Side-chain changes in a nanobody against a bacterial transmembrane protein

The starting design is a nanobody that meets its target, a transmembrane protein from Alphaproteobacteria (possibly a single domain of it), mainly through CDR3. All structures and effects described here come from computational prediction, and none is measured. Numbering is sequential along each chain and follows no antibody scheme.

Target sequence: MAAASSGQTTAQAVHAFWFEEATPEQWFVRDRAFDRAISERFGAAHQAACEARLDDWQATARGALALILLLDQFSRNIYRDDARAFAQDVLALEAAKQALARSFDQHRPDREKAFFYMPFMHSENLTVQEQSVALFKANQPASDNLRYAIEHHEIIAQFGRFPHRNQVLGRPSTPEEIAFLDAGGFNP

Starting nanobody: EVQLLESGGGLVQPGGSLRLSCAASGRLSSFGTLAWFRQAPGKERELVSEIPGGGSIYYADSVKGRFTISRDNSKNTLYLQMNSLKPEDTAVYYCNAARNYGSDSYDYWGQGTLVTVSS

Structure prediction before any mutation:
């Protein structure tokens, strides 16, 4: 009797993991157990996304969001202290732009809307950071996420890049960036 | 100006115990995650144990049941209690604190303390 083929990860599985199985407290903190669960369960789907093999997920709002999560969030969970955490940010942003062009965010719960916009907030391009702030302001004006978006924008406006990525990316920090990091960042 | 300073390393016989301490110049409570890593000669640095801010304590499989991570906010100190030590535990042990910038993190490292478990 042949074993069933290895489970094909579905967009539904990614979406359910992030919004139903995980807690909001797990989303934004380094947590090895959480990261290990993602790597073990979704590593193959993440690799497929990186190789542009999941573009058909973009046919629906949930699928597009699952693809964005793989590229933007799961990259960061799978690759801690590693430049590869950021390697898919351009693809994630492109997927987010395509989803927004089809209004896939507009009828989703606020928790889900935030993750359509986060690829914009992760960009080191100031114009994209302005788009990030505009998206959060228009769609979630009372949210802590708007404050977060403004803080990311201010970092890029000040330095042109995220100093907290310099070490991992092999980018020498300026004295001003070192001072920013030593002070604990932007009003932590 | 974040500084992490480890102490408590040394030479110990197999089966022995050591307690590592990590004193921080900033408030430990301001970090999202606190951790101990180690690097044995000729090997890559590996995560030994971590306390996420609101999450569950993690232990590497090789140390479960023998090591205990803890923190004392009143003394601004992170600890690693290491019991039933084995020669395989010989390594430089590093204190680590992670600050979170949204989905990103940034690590601060101590300079390390050597633990030698000699038969």
């Amino acid at each position: 009797m042949a074993a069933a083929s290895s489970g094909q990860t579905t967009a539904q599985a990614v979406h359910a993991f992030w919004f139903e199985e995980a807690t909001p407290e797990q989303w934004f903190v380094r947590d090895r157990a959480f990261d290990r669960a993602i790597s073990e369960r979704f590593g193959a789907a993440h690799q497929a996304a990186c190789e542009a093999r999941l573009d058909d997920w973009q046919a629906t709002a949930r699928g597009a969001l699952a693809l964005i999560l793989l590229l933007d969030q799961f990259s960061r969970n799978i690759y801690r202290d590693d430049a590869r955490a950021f390697a898919q940010d351009v693809l994630a942003l492109e997927a987010a732009k395509q989803a927004l062009a089809r209004s896939f965010d507009q009828h989703r719960p606020d928790r889900e809307k935030a993750f359509f916009y986060m690829p914009f907030m992760h960009s080191e391009n100031l114009t994209v950071q302005e788009q990030s702030v505009a998206l959060f302001k228009a769609n979630q004006p009372a949210s802590d996420n708007l404050r977060y978006a403004i803080e990311h924008h201010e970092i890029i406006a000040q330095f042109g890049r995220f100093p907290h990525r310099n070490q991992v990316l092999g980018r020498p920090s300026t004295p001003e960036e070192i001072a920013f990091l030593d002070a604990g960042g932007f009003n932590p | 100006e974040v500084q992490l300073l480890e102490s408590g390393g040394g030479l110990v016989q197999p089966g022995g115990s050591l307690r590592l301490s990590c004193a921080a110049s900033g408030r430990l409570s301001s970090f999202g995650t606190l951790a101990w890593f180690r690097q044995a000669p000729g090997k890559e640095r590996e995560l030994v144990s971590e306390i996420p801010g609101g999450g569950s304590i993690y232990y590497a499989d090789s140390v479960k049941g023998r090591f205990t991570i803890s923190r004392d906010n009143s003394k601004n100190t992170l600890y690693l209690q290491m019991n039933s030590l084995k020669p395989e535990d010989t390594a430089v042990y590093y204190c680590n604190a992670a600050r979170n910038y949204g989905s990103d993190s940034y690590d601060y490292w101590g300079q390390g303390t050597l633990v030698t478990v000699s038969s």

Binder residues T33, E50, N96 and D107 gather around target R30, the acids forming salt bridges and the others hydrogen bonds, while binder L47 and Y58 lie against target R32. In CDR3, Y101 and Y106 rest on target H164, S103 hydrogen-bonds to target Q73, and D104 pairs with target R76 and R165. Each design alters the reference, meaning the best design so far, and is compared with it. Every change is in the binder.

Together, Y101->F and D104->G are expected to reduce affinity sharply. Without the tyrosine hydroxyl, the ring keeps target H164 but leaves F180 and G185. Glycine gives up the salt bridges to target R76 and R165, and the hydrogen bond from S103 to target Q73 also disappears. Lost charge pairing is a plausible cause, though the two changes cannot be separated.

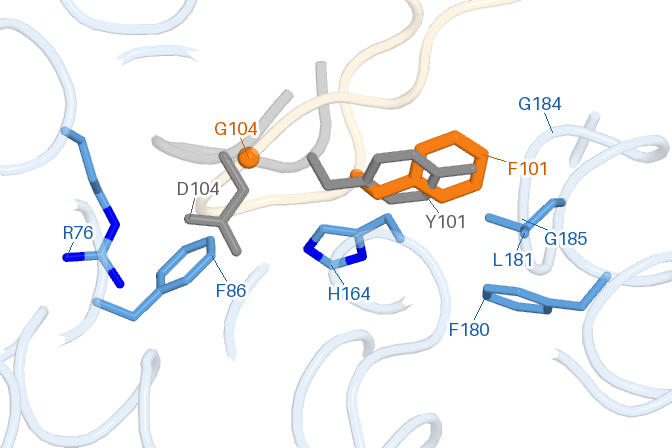
Y101->F and D104->G near target R76, H164 and F180, with old side chains gray, new ones orange and target residues blue. In every panel, a dashed line is a polar contact in that particular model; a bond that most other predictions lack is treated as absent in the text.

On its own, Y101->H is expected to hurt. The tyrosine spans target H164, F180 and G185, whereas histidine lies only against F186. A smaller, more polar ring probably covers this surface less well.

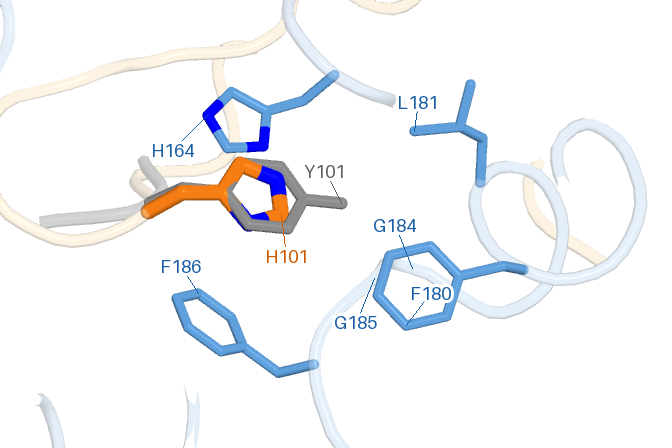
Y101->H with target H164, F180, G185 and F186.

The pairing of R99->T with S103->G is predicted to be very damaging. Threonine finds no lasting replacement for the arginine's contact with target G184. Glycine at 103 cannot make serine's side-chain hydrogen bond to target Q73 and only grazes F28, R76 and R80. A new bond from the G102 backbone to target H122 apparently does not compensate.

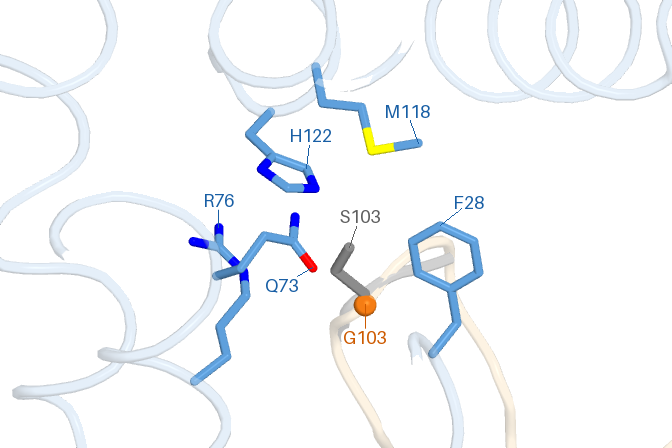
S103->G among target F28, Q73, R76 and H122.

A design carrying G53->N and G102->E is expected to enhance affinity, and it becomes the reference. Position 53, in CDR2, stays at the margin near target V29. At 102, glycine hardly reaches the target, but glutamate lies against its F28, M118, M121 and Y148. Elsewhere, binder V2 and R99 gain hydrogen bonds to the backbone of target D182 and G184, respectively, and Y101 reaches target I155. Filling the largely nonpolar space at 102 is the likelier source of the gain, although neither change is tested alone.

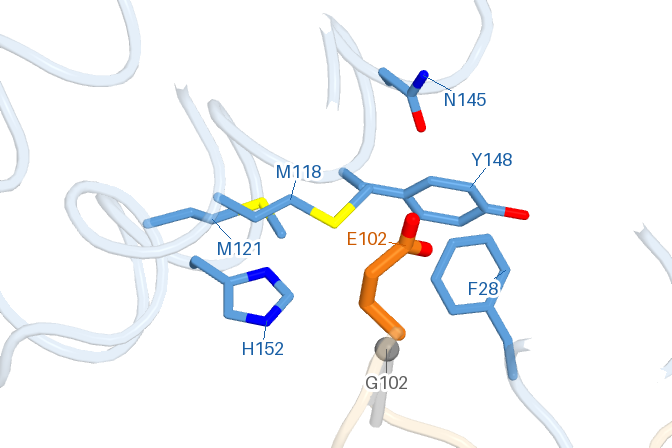
G102->E beside target F28, M118, M121 and Y148.

Introducing T33->R and N96->R is expected to hurt badly. Both original residues hydrogen-bond to target R30, and the variant has no reliable placement on the target. Two long, positive side chains beside an arginine could well cause crowding and repulsion.

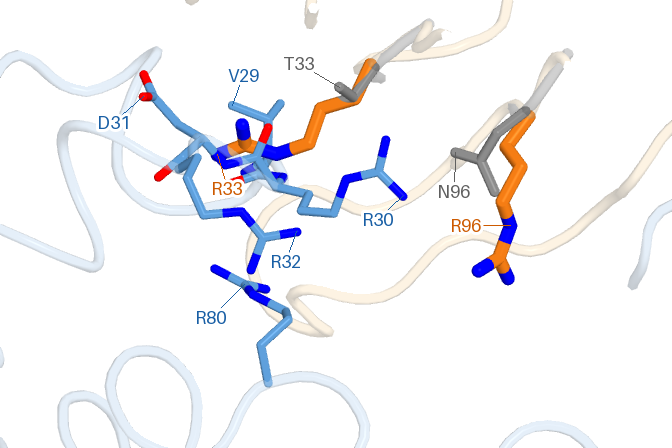
T33->R and N96->R, overlaid on the earlier pose, near target V29, R30 and D31.

G32->D, in CDR1, is predicted to be highly damaging. Glycine and aspartate both merely brush target V29, so local contacts do not explain the result. Binder E102 gains a hydrogen bond to target H122, but the recently acquired contacts of V2, R99 and Y101 vanish. Glycine may permit a loop shape that aspartate disturbs.

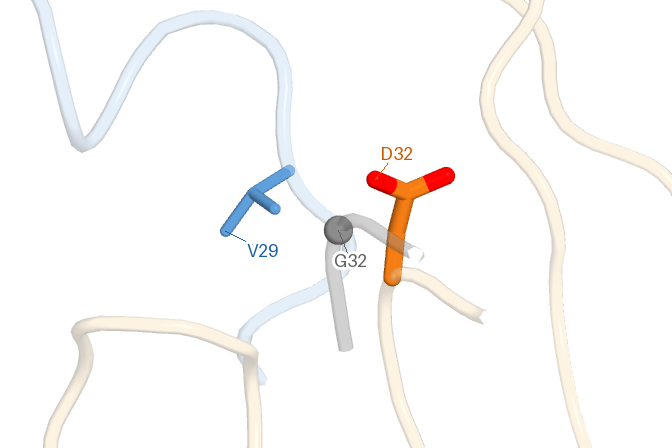
G32->D next to target V29.

With S56->T and Y106->R, affinity is expected to fall steeply. The serine is only marginally in contact with target D31, while the tyrosine lies on target H164 and L181. No dependable pose emerges for the variant. Exchanging a packed aromatic ring for a flexible cation is the more obvious suspect, but this remains an inference.

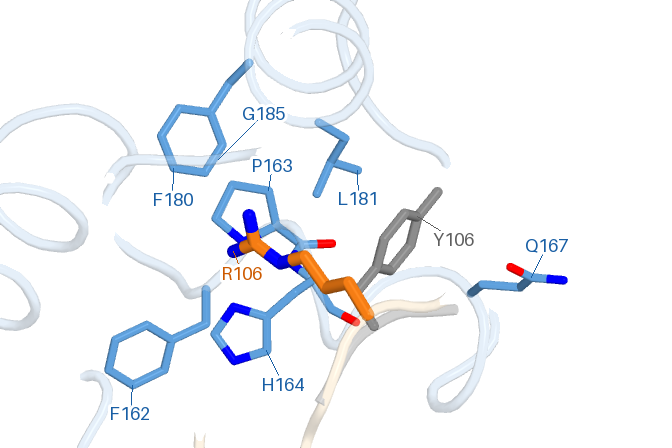
Y106->R, overlaid on the earlier pose, near target H164, F180 and L181.

The single change S103->Y is expected to reduce affinity greatly. Serine hydrogen-bonds to target Q73 and H122 in the reference. Tyrosine keeps the Q73 bond and adds packing against target F28, R76 and M118, yet binder V2 and N100 lose hydrogen bonds and Y101 leaves target I155. The ring seems to be accommodated at the expense of the surrounding interface, so more contact at one position need not improve a design.

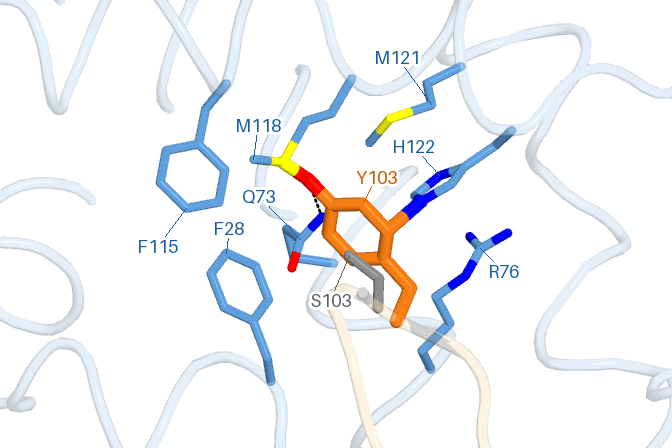
S103->Y among target F28, Q73, R76, M118 and H122.

Combining E50->D with Y101->G is predicted to be severely damaging. E50 forms a salt bridge with target R30 and a hydrogen bond to the R32 backbone, and Y101 covers target I155, H164 and G185. The variant cannot be positioned with confidence. The shorter acid may fall short of its partners, and glycine removes the ring entirely; either could be responsible.

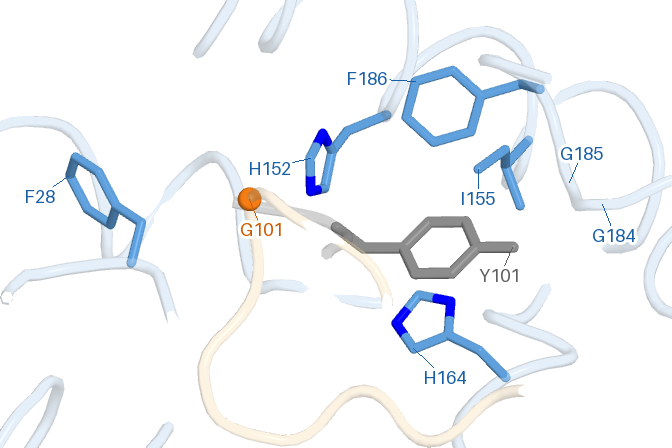
Y101->G, overlaid on the earlier pose, near target H152, I155, H164 and G185.

E102->F is expected to help, and it is carried into the new reference. Glutamate lies against target F28, M118, M121 and Y148, whereas phenylalanine settles against W27, F28, F115 and M118, with a main-chain hydrogen bond to W27. An aromatic ring probably suits this hydrophobic pocket better than a carboxylate, which is costly to bury. Other contacts rearrange too. Binder R45 gains a salt bridge to target D81, N100 moves its hydrogen bond from the target's F28 backbone to that of R30, and Y101 now lies on target F28, M121 and Y148.

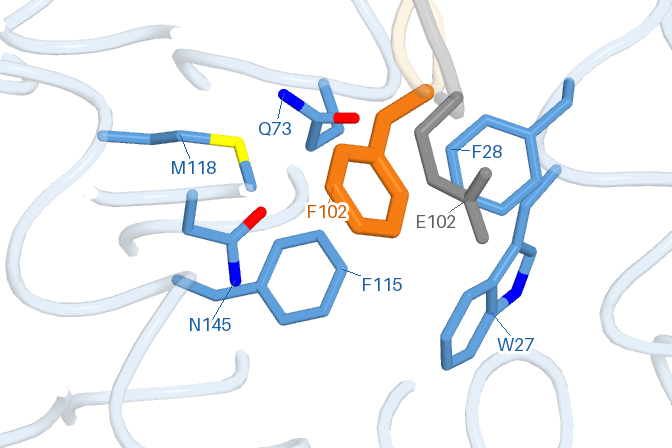
E102->F with target W27, F28, F115 and M118, the old binder overlaid on the new pose.

A large loss of affinity is expected from F102->M with D104->Q. Methionine retains the phenylalanine's partners and its main-chain bond. Glutamine reduces the salt bridge with target R76 to a neutral hydrogen bond, and framework W109 loses target D81 and Q167. This suggests that the charge at 104 matters, although methionine may also fill the pocket less well than a rigid ring.

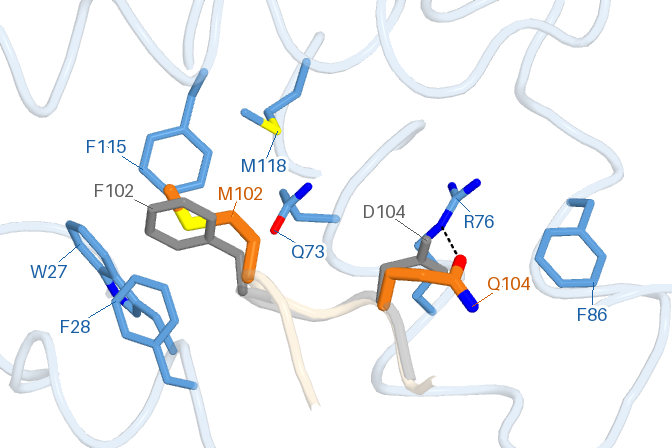
F102->M and D104->Q with target W27, F28, R76 and F115.

R99->S together with S103->D is predicted to be damaging. Position 99 loses its contact with target P188. S103, by now hydrogen-bonded to target Q73, N77 and R80 through its side chain or backbone, gives way to an aspartate that bonds to target H152 instead. The binder shifts, and its R45 parts from target D81. The serine's niche may not accept a larger, charged group.

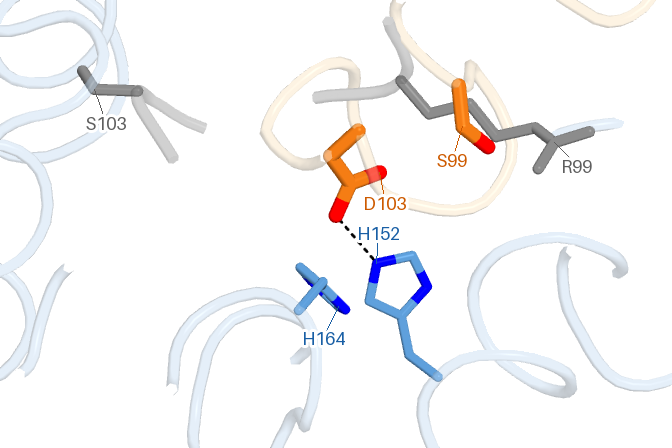
S103->D and R99->S with target H152 and H164, the old binder overlaid on the new pose.

Made alone, D107->L is expected to hurt considerably. The aspartate forms a salt bridge with target R30, which leucine only skims. Binder S105 picks up a hydrogen bond to target R80, but the bridge from R45 to target D81 and the packing of E50 on target R32 are lost. Leucine cannot offset the arginine's charge, which probably unsettles this side of the interface.

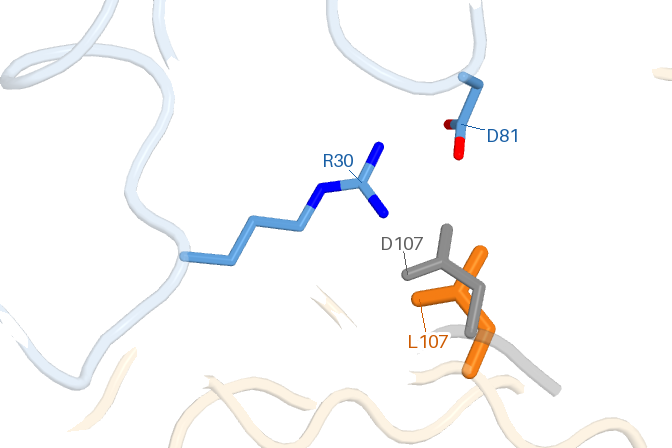
D107->L between target R30 and D81.

For Y101->K with S105->P, the expected result is much lower affinity. Tyrosine's packing on target F28, M121 and Y148 and its hydrogen bond to N145 are replaced by a main-chain bond to F28. Position 105 remains peripheral, though proline may constrain the loop. The pose moves, F102 takes over target M121 and Y148, and N100 lets go of target R30. Loss of the ring at 101 plausibly contributes.

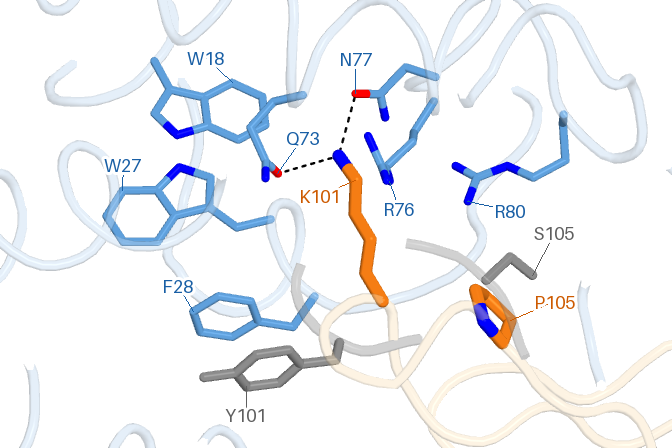
Y101->K and S105->P with target W27, F28, R76 and R80.

N96->A is predicted to be strongly damaging. Alanine cannot form the asparagine's hydrogen bond to target R30 and has no stable target contact. The binder is displaced, with R99 gaining a salt bridge to target E151 while R45 leaves target D81 and N100 leaves target F28 and V29. The asparagine appears to help hold CDR3 in register.

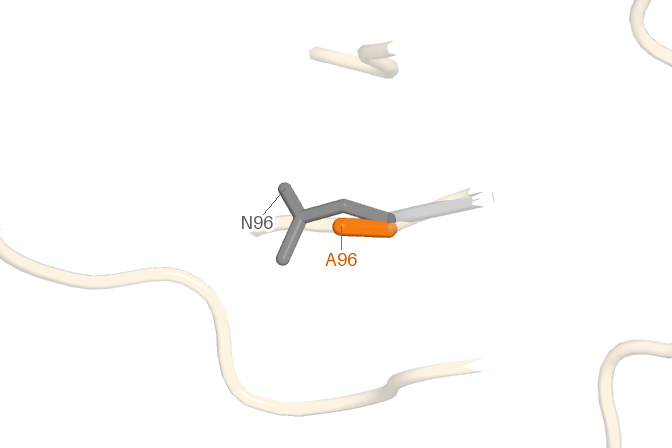
N96->A, with the old binder overlaid on the new pose and no target residue near enough to draw.

The best design overall carries G53->N and G102->F, the latter reached by way of glutamate. Its interface is modelled with confidence, and it is expected to enhance affinity greatly over the starting design.

Final nanobody: EVQLLESGGGLVQPGGSLRLSCAASGRLSSFGTLAWFRQAPGKERELVSEIPNGGSIYYADSVKGRFTISRDNSKNTLYLQMNSLKPEDTAVYYCNAARNYFSDSYDYWGQGTLVTVSS

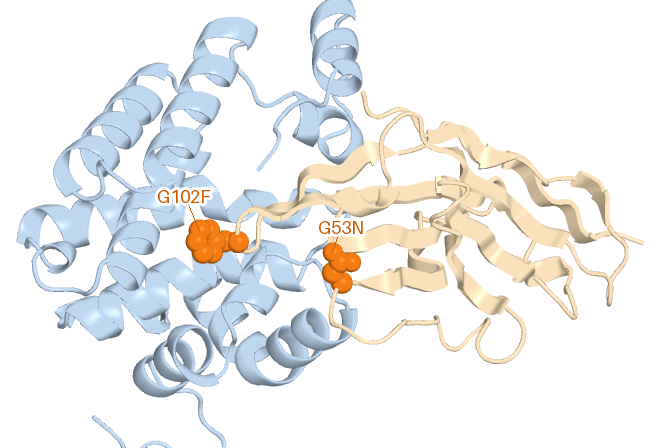
The final complex, with the target pale blue, the binder pale orange and side chains that differ from the start as orange spheres.

Against this target, the predictions favor a hydrophobic CDR3 tip flanked by polar anchors. Binder position 102 does best with phenylalanine in the pocket of target W27, F28, F115 and M118, next to tyrosine at 101 and a small, hydrogen-bonding serine at 103 facing target Q73 and N77. Target R30 is best met by aspartate at 107 and asparagine at 96, each supported by a single change. The predictions also favor keeping T33 and E50 at that arginine, D104 opposite target R76, and Y106 on target H164, though this evidence comes from paired changes. They argue against removing the acids that pair with target arginines, crowding target R30 with positive charge, giving up the tyrosine at 101, adding bulk at 103, and placing aspartate at binder position 32.